Minibinder design against a phage gp6-like head-tail connector protein

A tyrosine, one of an adjacent pair on a β-strand, was the most distinctive residue of the site on this target, a phage gp6-like head-tail connector protein from Hyphomicrobiales. All structures and effects on binding here were computed, and are best read as plausible guesses rather than measurements.

Target sequence, possibly one domain of the protein: MLMRLSQPDGLFVSIDDVKAHVIVDTTDDDELIKAYIRAATRLAEDRMGRILLPTEFEYRVDRWCGPIAIPAAPIRDVAEVFYLDENHVEQTLAAGDWYYVITAEGATVRFTDAFSSPALSNRPQAVRLRFMAGFDDPDVTGSGDDPDLKQDPVDRLIVMILVANWYQSREPVAIGAVVAEIPFSANSLIEMRKIYR

Starting binder, 85 residues: HDDDDDRVEVYQARDGDRLTSVVFEAGGDRLEVDLDELRRDHDGDGSVEVELRDRLVPVVELRDDRVILNPWAFRRARRDDDDDR

Predicted structure:
């Protein structure tokens, strides 16, 4: 089970770019537009299997099975491995007992020769991986130098299209299924970017 | 050899919550960084960099009290600097 632990402070696309796109020159709807940007970003993340801004996650599995594949990309780091012991108490696995391998589809956690699998709780989700994923946000991560962590223009376009569609159709009479629908143009771009796992 | 293009291994050592060392491995190359030495030599504000194309790109940065890792820079510099393997 993949659990989101943080919310990005910034916006994946600037509100000024969105307002220019939908031809809005007031501030009356700024908080609504920001809410649409965050919702569109989350929708794009869920559909593509990609994390668009730096976000902390916890991935939980039931037992020690190696290797453990993390279904999120791009992975920035894997900070710690936790487990529930036989008393259902969370323990930290020693750093020398594991390492991780970053791949295009995410990362795998693997165990070293020093690893002697600790006894686990018989409850589900006893093994827990804490990690950071997402493309660079220059204002947060300070980097834009790594091409593999650079935001993709297609992802920005997907979010822009979704927000514009929802904003232009926000009238109460027209709201119906609008938020649930993805425009054909956005859906085509999402399929281009999607990671199949 | 498509797997080698997108693979980097990261090993860590800690003392409590403090990351004390990190090792990057990709395509047979290895870089080990002693973070306590880096903190000491740079008064807590330093970096370890690799050459990517014509620029130096950090693989480890000390930023205030934080350690920022960039394993992808190591993998990418390895591909760019040498043959495909």
């Amino acid at each position: 089970m993949l659990m989101r632990l943080s919310q990005p402070d910034g916006l994946f696309v600037s509100i000024d770019d969105v307002k220019a796109h939908v031809i809005v020159d007031t501030t009356d709807d700024d908080e609504l537009i920001k809410a649409y940007i965050r919702a569109a970003t989350r929708l794009a993340e869920d559909r593509m299997g990609r994390i668009l801004l730096p976000t902390e996650f916890e991935y939980r599995v039931d037992r020690w099975c190696g290797p453990i594949a993390i279904p999120a990309a791009p992975i920035r780091d894997v900070a710690e491995v936790f487990y529930l012991d036989e008393n259902h108490v969370e323990q930290t696995l020693a750093a020398g007992d594991w390492y991780y391998v970053i791949t295009a589809e995410g990362a795998t956690v693997r165990f070293t020769d020093a690893f002697s699998s600790p006894a686990l709780s018989n409850r589900p989700q006893a093994v827990r991986l804490r990690f950071m994923a997402g493309f660079d946000d220059p204002d947060v991560t300070g980097s834009g130098d790594d091409p593999d962590l650079k935001q993709d223009p297609v992802d920005r376009l997907i979010v822009m299209i979704l927000v514009a569609n929802w904003y232009q159709s926000r009238e109460p009479v027209a709201i119906g299924a609008v938020v649930a629908e993805i425009p054909f143009s956005a859906n085509s771009l999402i399929e281009m970017r999607k990671i199949y796992r | 050899h498509d797997d080698d293009d997108d693979r980097v291994e990261v090993y860590q050592a800690r003392d409590g919550d403090r990351l004390t060392s990190v090792v990057f491995e990709a395509g047979g190359d290895r870089l080990e960084v002693d973070l306590d030495e880096l903190r000491r030599d740079h008064d807590g504000d330093g970096s370890v960099e690799v050459e990517l194309r014509d620029r130096l790109v950090p693989v480890v940065e000390l930023r205030d009290d934080r350690v920022i890792l960039n394993p992808w820079a190591f993998r990418r510099a390895r591909r760019d600097d040498d043959d495909d393997r």

Each round mutated the reference, meaning the best design up to then. The first reference, the starting binder, had no reliably modelled position on the target.

Round 1 made p.Gln12Lys + p.Ala13Arg in the binder's first strand + p.Ala73Asn in its second helix, where no contacts could yet be assigned. The mutations were predicted to improve binding greatly, and the variant became the reference. Lys12 formed a salt bridge with target Asp77 and a hydrogen bond to the backbone of Val78, while Arg13 grazed target Ala95 and Asn73 grazed Asp146. The charge pair may have fixed the pose, though the three mutations shared the credit.

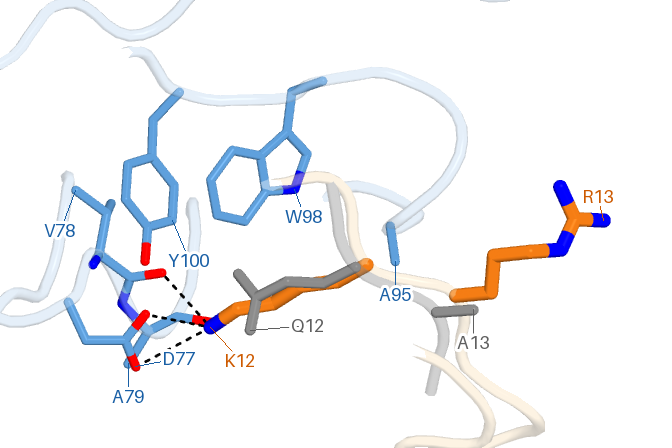
p.Gln12Lys + p.Ala13Arg with target Asp77, Val78 and Ala95; old side chains are gray, new ones orange and target residues blue. Only one of the repeated predictions is pictured each time, with dashes for its possible hydrogen bonds; the text counts only contacts that most of the models share.

Round 2 made p.Val8Phe + p.Tyr11Ile + p.Pro71Met. In the first strand, Val8 had paired backbones with target Ile102 and leaned on it, and Tyr11 had rested on target Tyr99; Pro71, in the second helix, had also met Ile102. So altered, the binder was expected to bind far less readily, and the reference stood. No dependable pose remained. Larger side chains may have crowded Ile102, but the causes could not be separated.

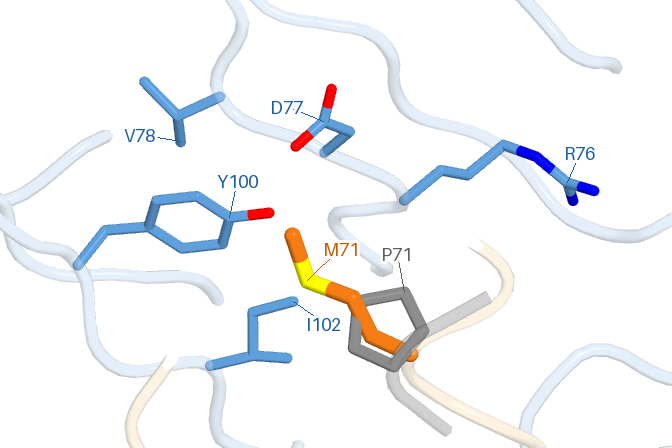
p.Pro71Met superimposed on the reference pose, with target Tyr100 and Ile102.

Round 3 made p.Arg13Ser, at a residue that had only brushed target Ala95. In this binder, the mutation reduced predicted binding and was dropped. The pose became uncertain, which so faint a contact did not explain; arginine's charge may have suited this acidic site.

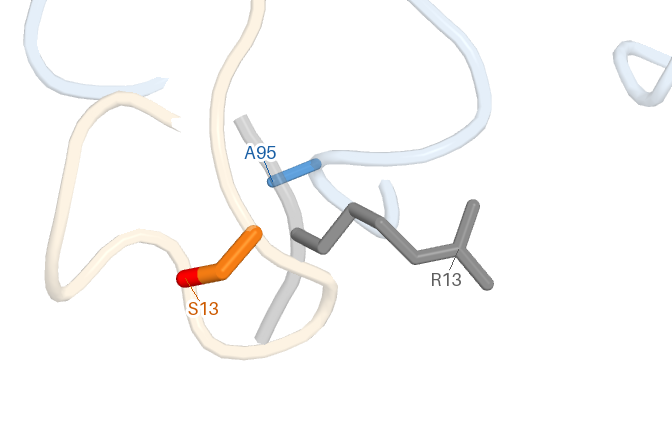
p.Arg13Ser with target Ala95.

Round 4 made p.Glu61Phe + p.Ile68Trp in the fifth and sixth strands, where neither residue had held a steady contact. Swapping in the aromatics gave a stronger predicted binder, which became the reference. Phe61 lay against target Thr141, and Trp68 spread over target Pro54, Arg76, Val140 and Thr141. The rings probably covered previously unused surface, although neither was tested alone. Binder Arg14 also gained a hydrogen bond to the backbone of target Ala79 and contact with Glu80, binder Arg63 bonded to the backbone of Val140, and binder Glu9 left Val101.

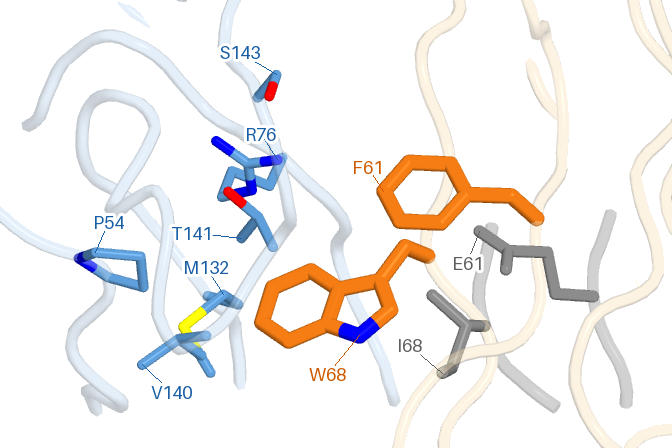
p.Glu61Phe + p.Ile68Trp with target Pro54, Arg76, Val140 and Thr141.

Round 5 made p.Pro71Gly, at the proline that sat against target Ile102. It was predicted to weaken binding severely and was discarded. The model could no longer place the binder reliably. Glycine presumably gave up both the ring's nonpolar contact and its rigidity, which methionine in round 2 would also have lacked.

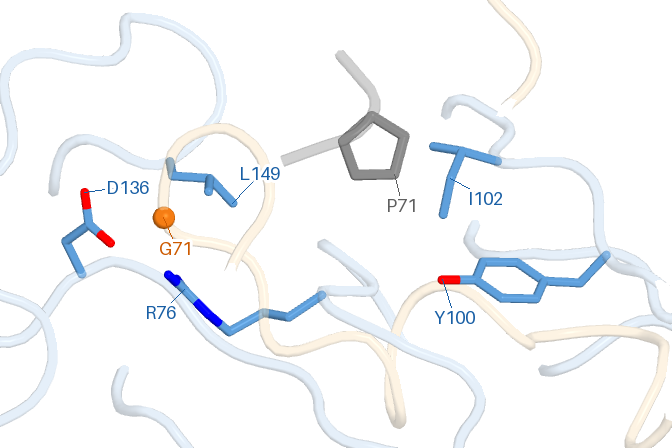
p.Pro71Gly superimposed on the reference pose, with target Tyr100, Ile102 and Leu149.

Round 6 made p.Arg63Glu in the fifth strand. The arginine had hydrogen-bonded to the backbone of target Val140 and lain along Val140 and Thr141. Carrying glutamate, the binder was expected to bind far less readily, so the reference was kept. Glu63 found no lasting contact, and binder Asn70 left target Leu149. A carboxylate cannot donate a hydrogen bond to a backbone carbonyl, and nearby target aspartates may have repelled it.

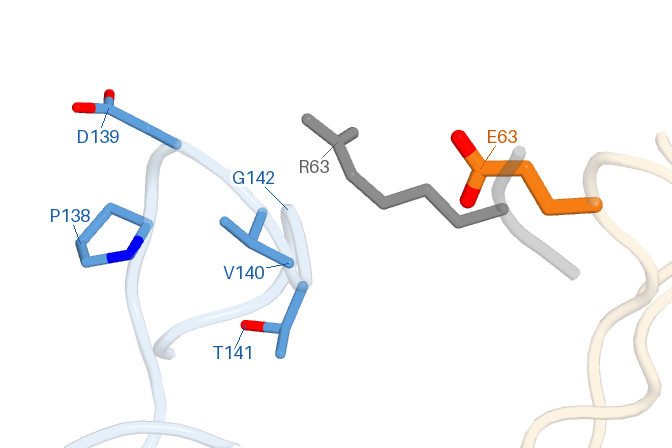
p.Arg63Glu with target Asp139, Val140 and Thr141.

Round 7 made p.Arg76Glu in the binder's second helix, where the arginine had formed salt bridges with target Asp146 and Asp148 and touched Pro147. In this binder, the reversal did not appreciably alter predicted binding, and it was not retained. Glu76 sat close to the like charge of Asp148, but binder Arg75 now paired with that aspartate and binder Arg55 with target Asp145. These new bridges probably compensated.

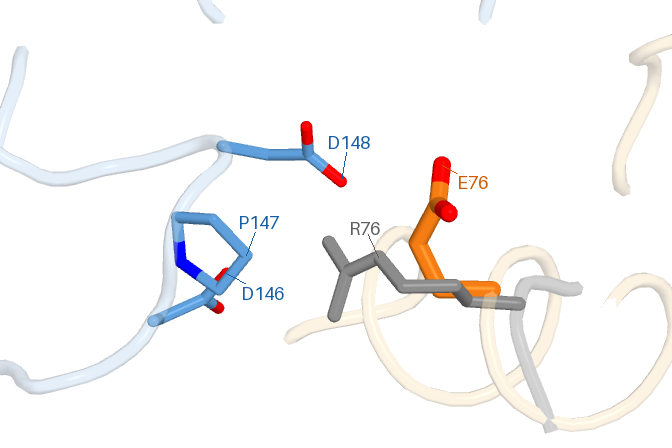
Binder p.Arg76Glu with target Asp146, Pro147 and Asp148.

Round 8 made p.Val23Thr at a second-strand position with no regular target contact. Swapping in threonine left a stronger predicted binder, which became the reference. Thr23 also stayed off the target, and binder Asn70 lost its contact with target Leu149. The contacts did not account for the gain.

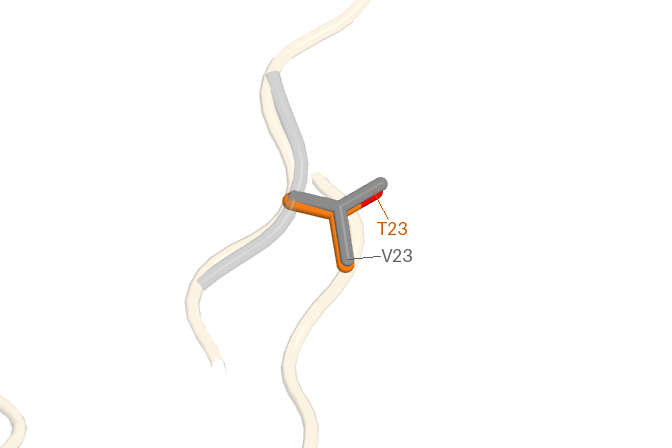
p.Val23Thr, with no target residue near enough to draw.

Round 9 made p.Trp72Met in the second helix, where the indole had touched target Ile102, Thr103 and Asp148. It was predicted to improve binding and was carried forward. Met72 kept only the Thr103 contact, while binder Asn73 settled against target Asp146. A slimmer, flexible side chain may have let the helix seat better.

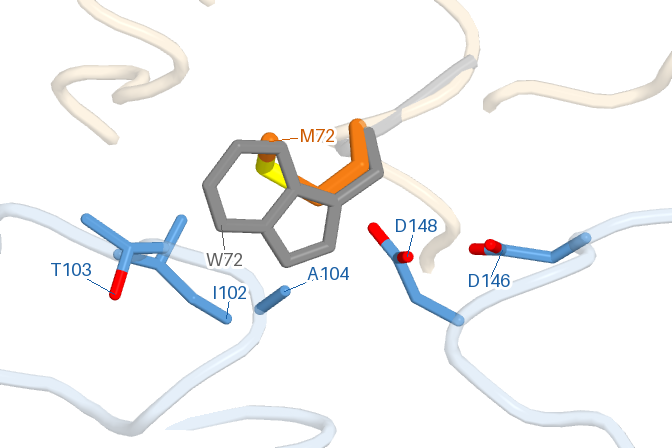
p.Trp72Met with target Ile102, Thr103, Asp146 and Asp148.

Round 10 made p.Leu38Ala in the first helix, at a residue without a steady target contact. With alanine there, the binder was expected to bind less readily, and the reference stood. Ala38 did not engage the target either, yet binder Arg63 lost its hold on target Val140 and Thr141. The leucine may have supported the fold that positioned it.

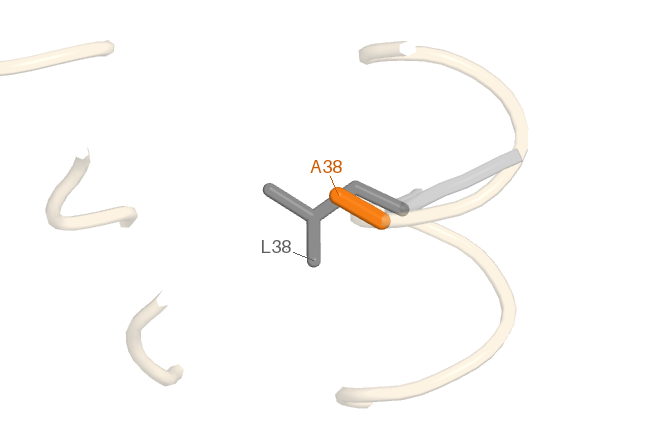
p.Leu38Ala, with no target residue near enough to draw.

Round 11 made p.Lys12Leu, at the lysine bonded to target Asp77 and the Val78 backbone. In this binder, it sharply reduced predicted binding and was rejected. The binder shifted, with Leu12 just skimming target Val154, Leu157, Leu189 and Met192. Binder Arg63, Trp68 and Leu69 lost target Val140, Pro54 and Asp77, respectively. Leucine can make neither polar bond, suggesting that the lysine had anchored the pose.

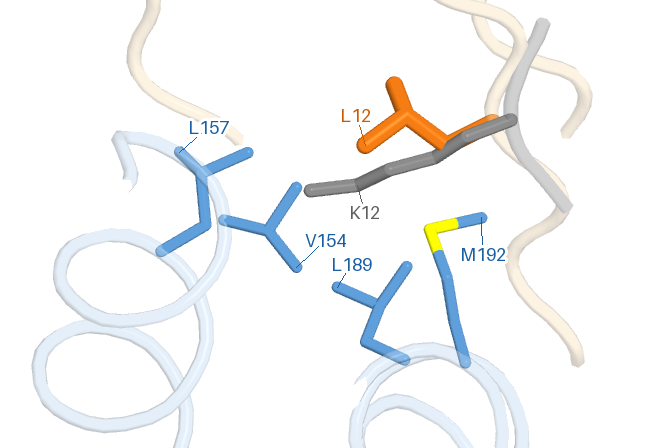
p.Lys12Leu with target Val154, Leu157, Leu189 and Met192, the reference binder superimposed on the variant's pose.

Round 12 made p.Val8Met + p.Val10Ala + p.Arg14Met. The valines had paired backbones with target Ile102 and Tyr100, respectively, Val10 also resting on that tyrosine; Arg14 had bonded to the backbone of target Ala79 and touched Glu80 and Ala95. Swapping in all three left a much weaker predicted binder, which was set aside. No credible pose emerged. Losing strand-favoring valines may have loosened the pairing, though losing arginine could have mattered as much.

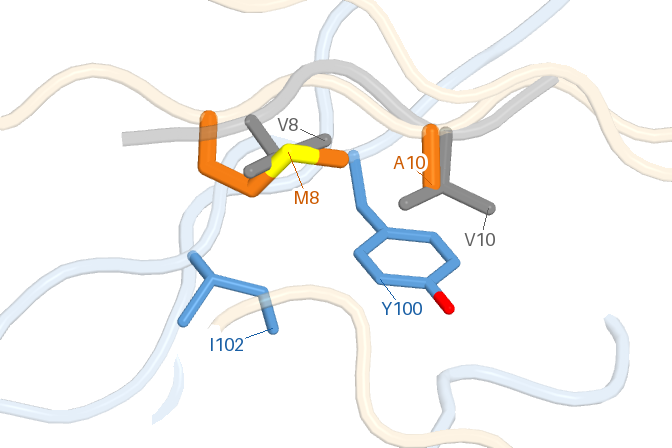
p.Val8Met + p.Val10Ala with target Tyr100 and Ile102.

Round 13 made p.Leu62Ile at a fifth-strand residue that had no consistent target contact. It had essentially no effect on predicted binding and was not kept. Ile62 likewise stayed clear of the target, and the similar side chain probably served the fold equally well.

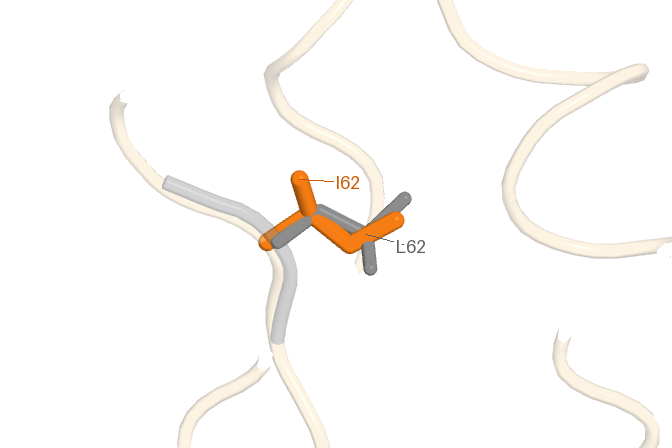
p.Leu62Ile, with no target residue near enough to draw.

Round 14 made p.Tyr11His + p.Asn73Ala, whose original residues had lain against target Tyr99 and Asp146, respectively. With this pair, the binder was expected to bind less readily, and the reference remained. His11 still met Tyr99, but Ala73 hardly reached Asp146. Binder Arg76 lost its salt bridge to that aspartate, while binder Asn70 regained target Leu149. A looser grip on Asp146 was a plausible cause, though histidine may have contributed.

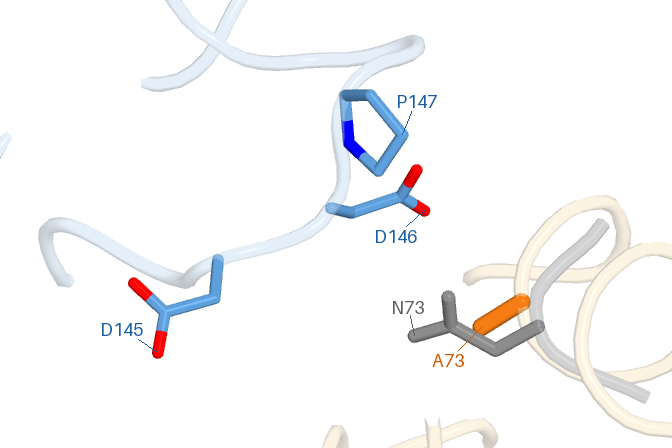
p.Asn73Ala with target Asp145, Asp146 and Pro147.

Round 15 made p.Glu9Lys + p.Lys12Ala + p.Asp64Ile. Glu9 had touched target Tyr99, Lys12 had held Asp77 and Val78, and Asp64, in a loop, had no steady partner. In this binder, the set greatly reduced predicted binding and was dropped. No trustworthy pose was found. Losing Lys12 might have sufficed, given round 11, but the other mutations were not tested alone.

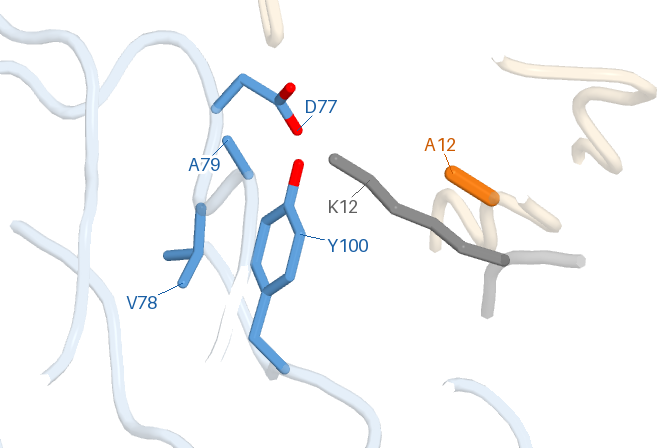
p.Lys12Ala superimposed on the reference pose, with target Asp77 and Val78.

The best design overall came from round 9 and carried p.Gln12Lys + p.Ala13Arg + p.Val23Thr + p.Glu61Phe + p.Ile68Trp + p.Trp72Met + p.Ala73Asn. Its interface was confidently modelled, and its predicted binding far exceeded that of the start.

Final binder: HDDDDDRVEVYKRRDGDRLTSVTFEAGGDRLEVDLDELRRDHDGDGSVEVELRDRLVPVVFLRDDRVWLNPMNFRRARRDDDDDR

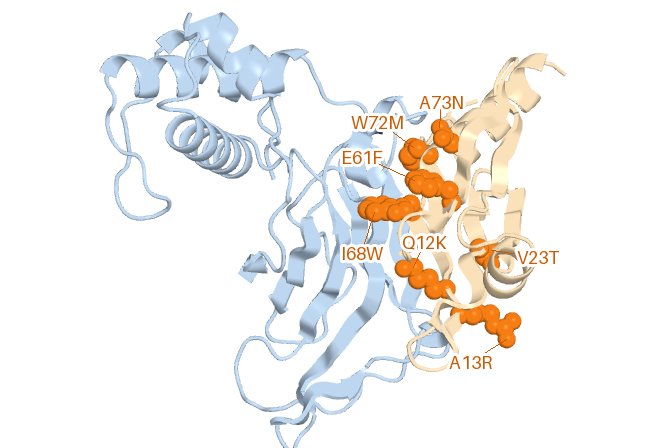
The whole final complex, with the target pale blue, the binder pale orange and side chains that differ from the start as orange spheres.

The predictions favored a binder strand paired with target Tyr100 and Ile102, using valines at binder positions 8 and 10 and with Tyr11 against target Tyr99. They favored Lys12 facing target Asp77, followed by arginines at 13 and 14. Around target Val140 and Thr141, they preferred the aromatic pair Phe61 and Trp68, with Arg63 donating hydrogen bonds to the target backbone. In the binder's second helix, they favored rigid Pro71 against target Ile102, methionine over tryptophan at 72, and Asn73 beside target Asp146. Arginines met the target's acidic stretch from Asp145 to Asp148, though binder Arg76 itself appeared replaceable. Away from the interface, threonine was preferred at binder position 23. The mutations to avoid, by these predictions, were a nonpolar residue at 12, serine at 13, an acid at 63, glycine at 71 and trimming Leu38 to alanine.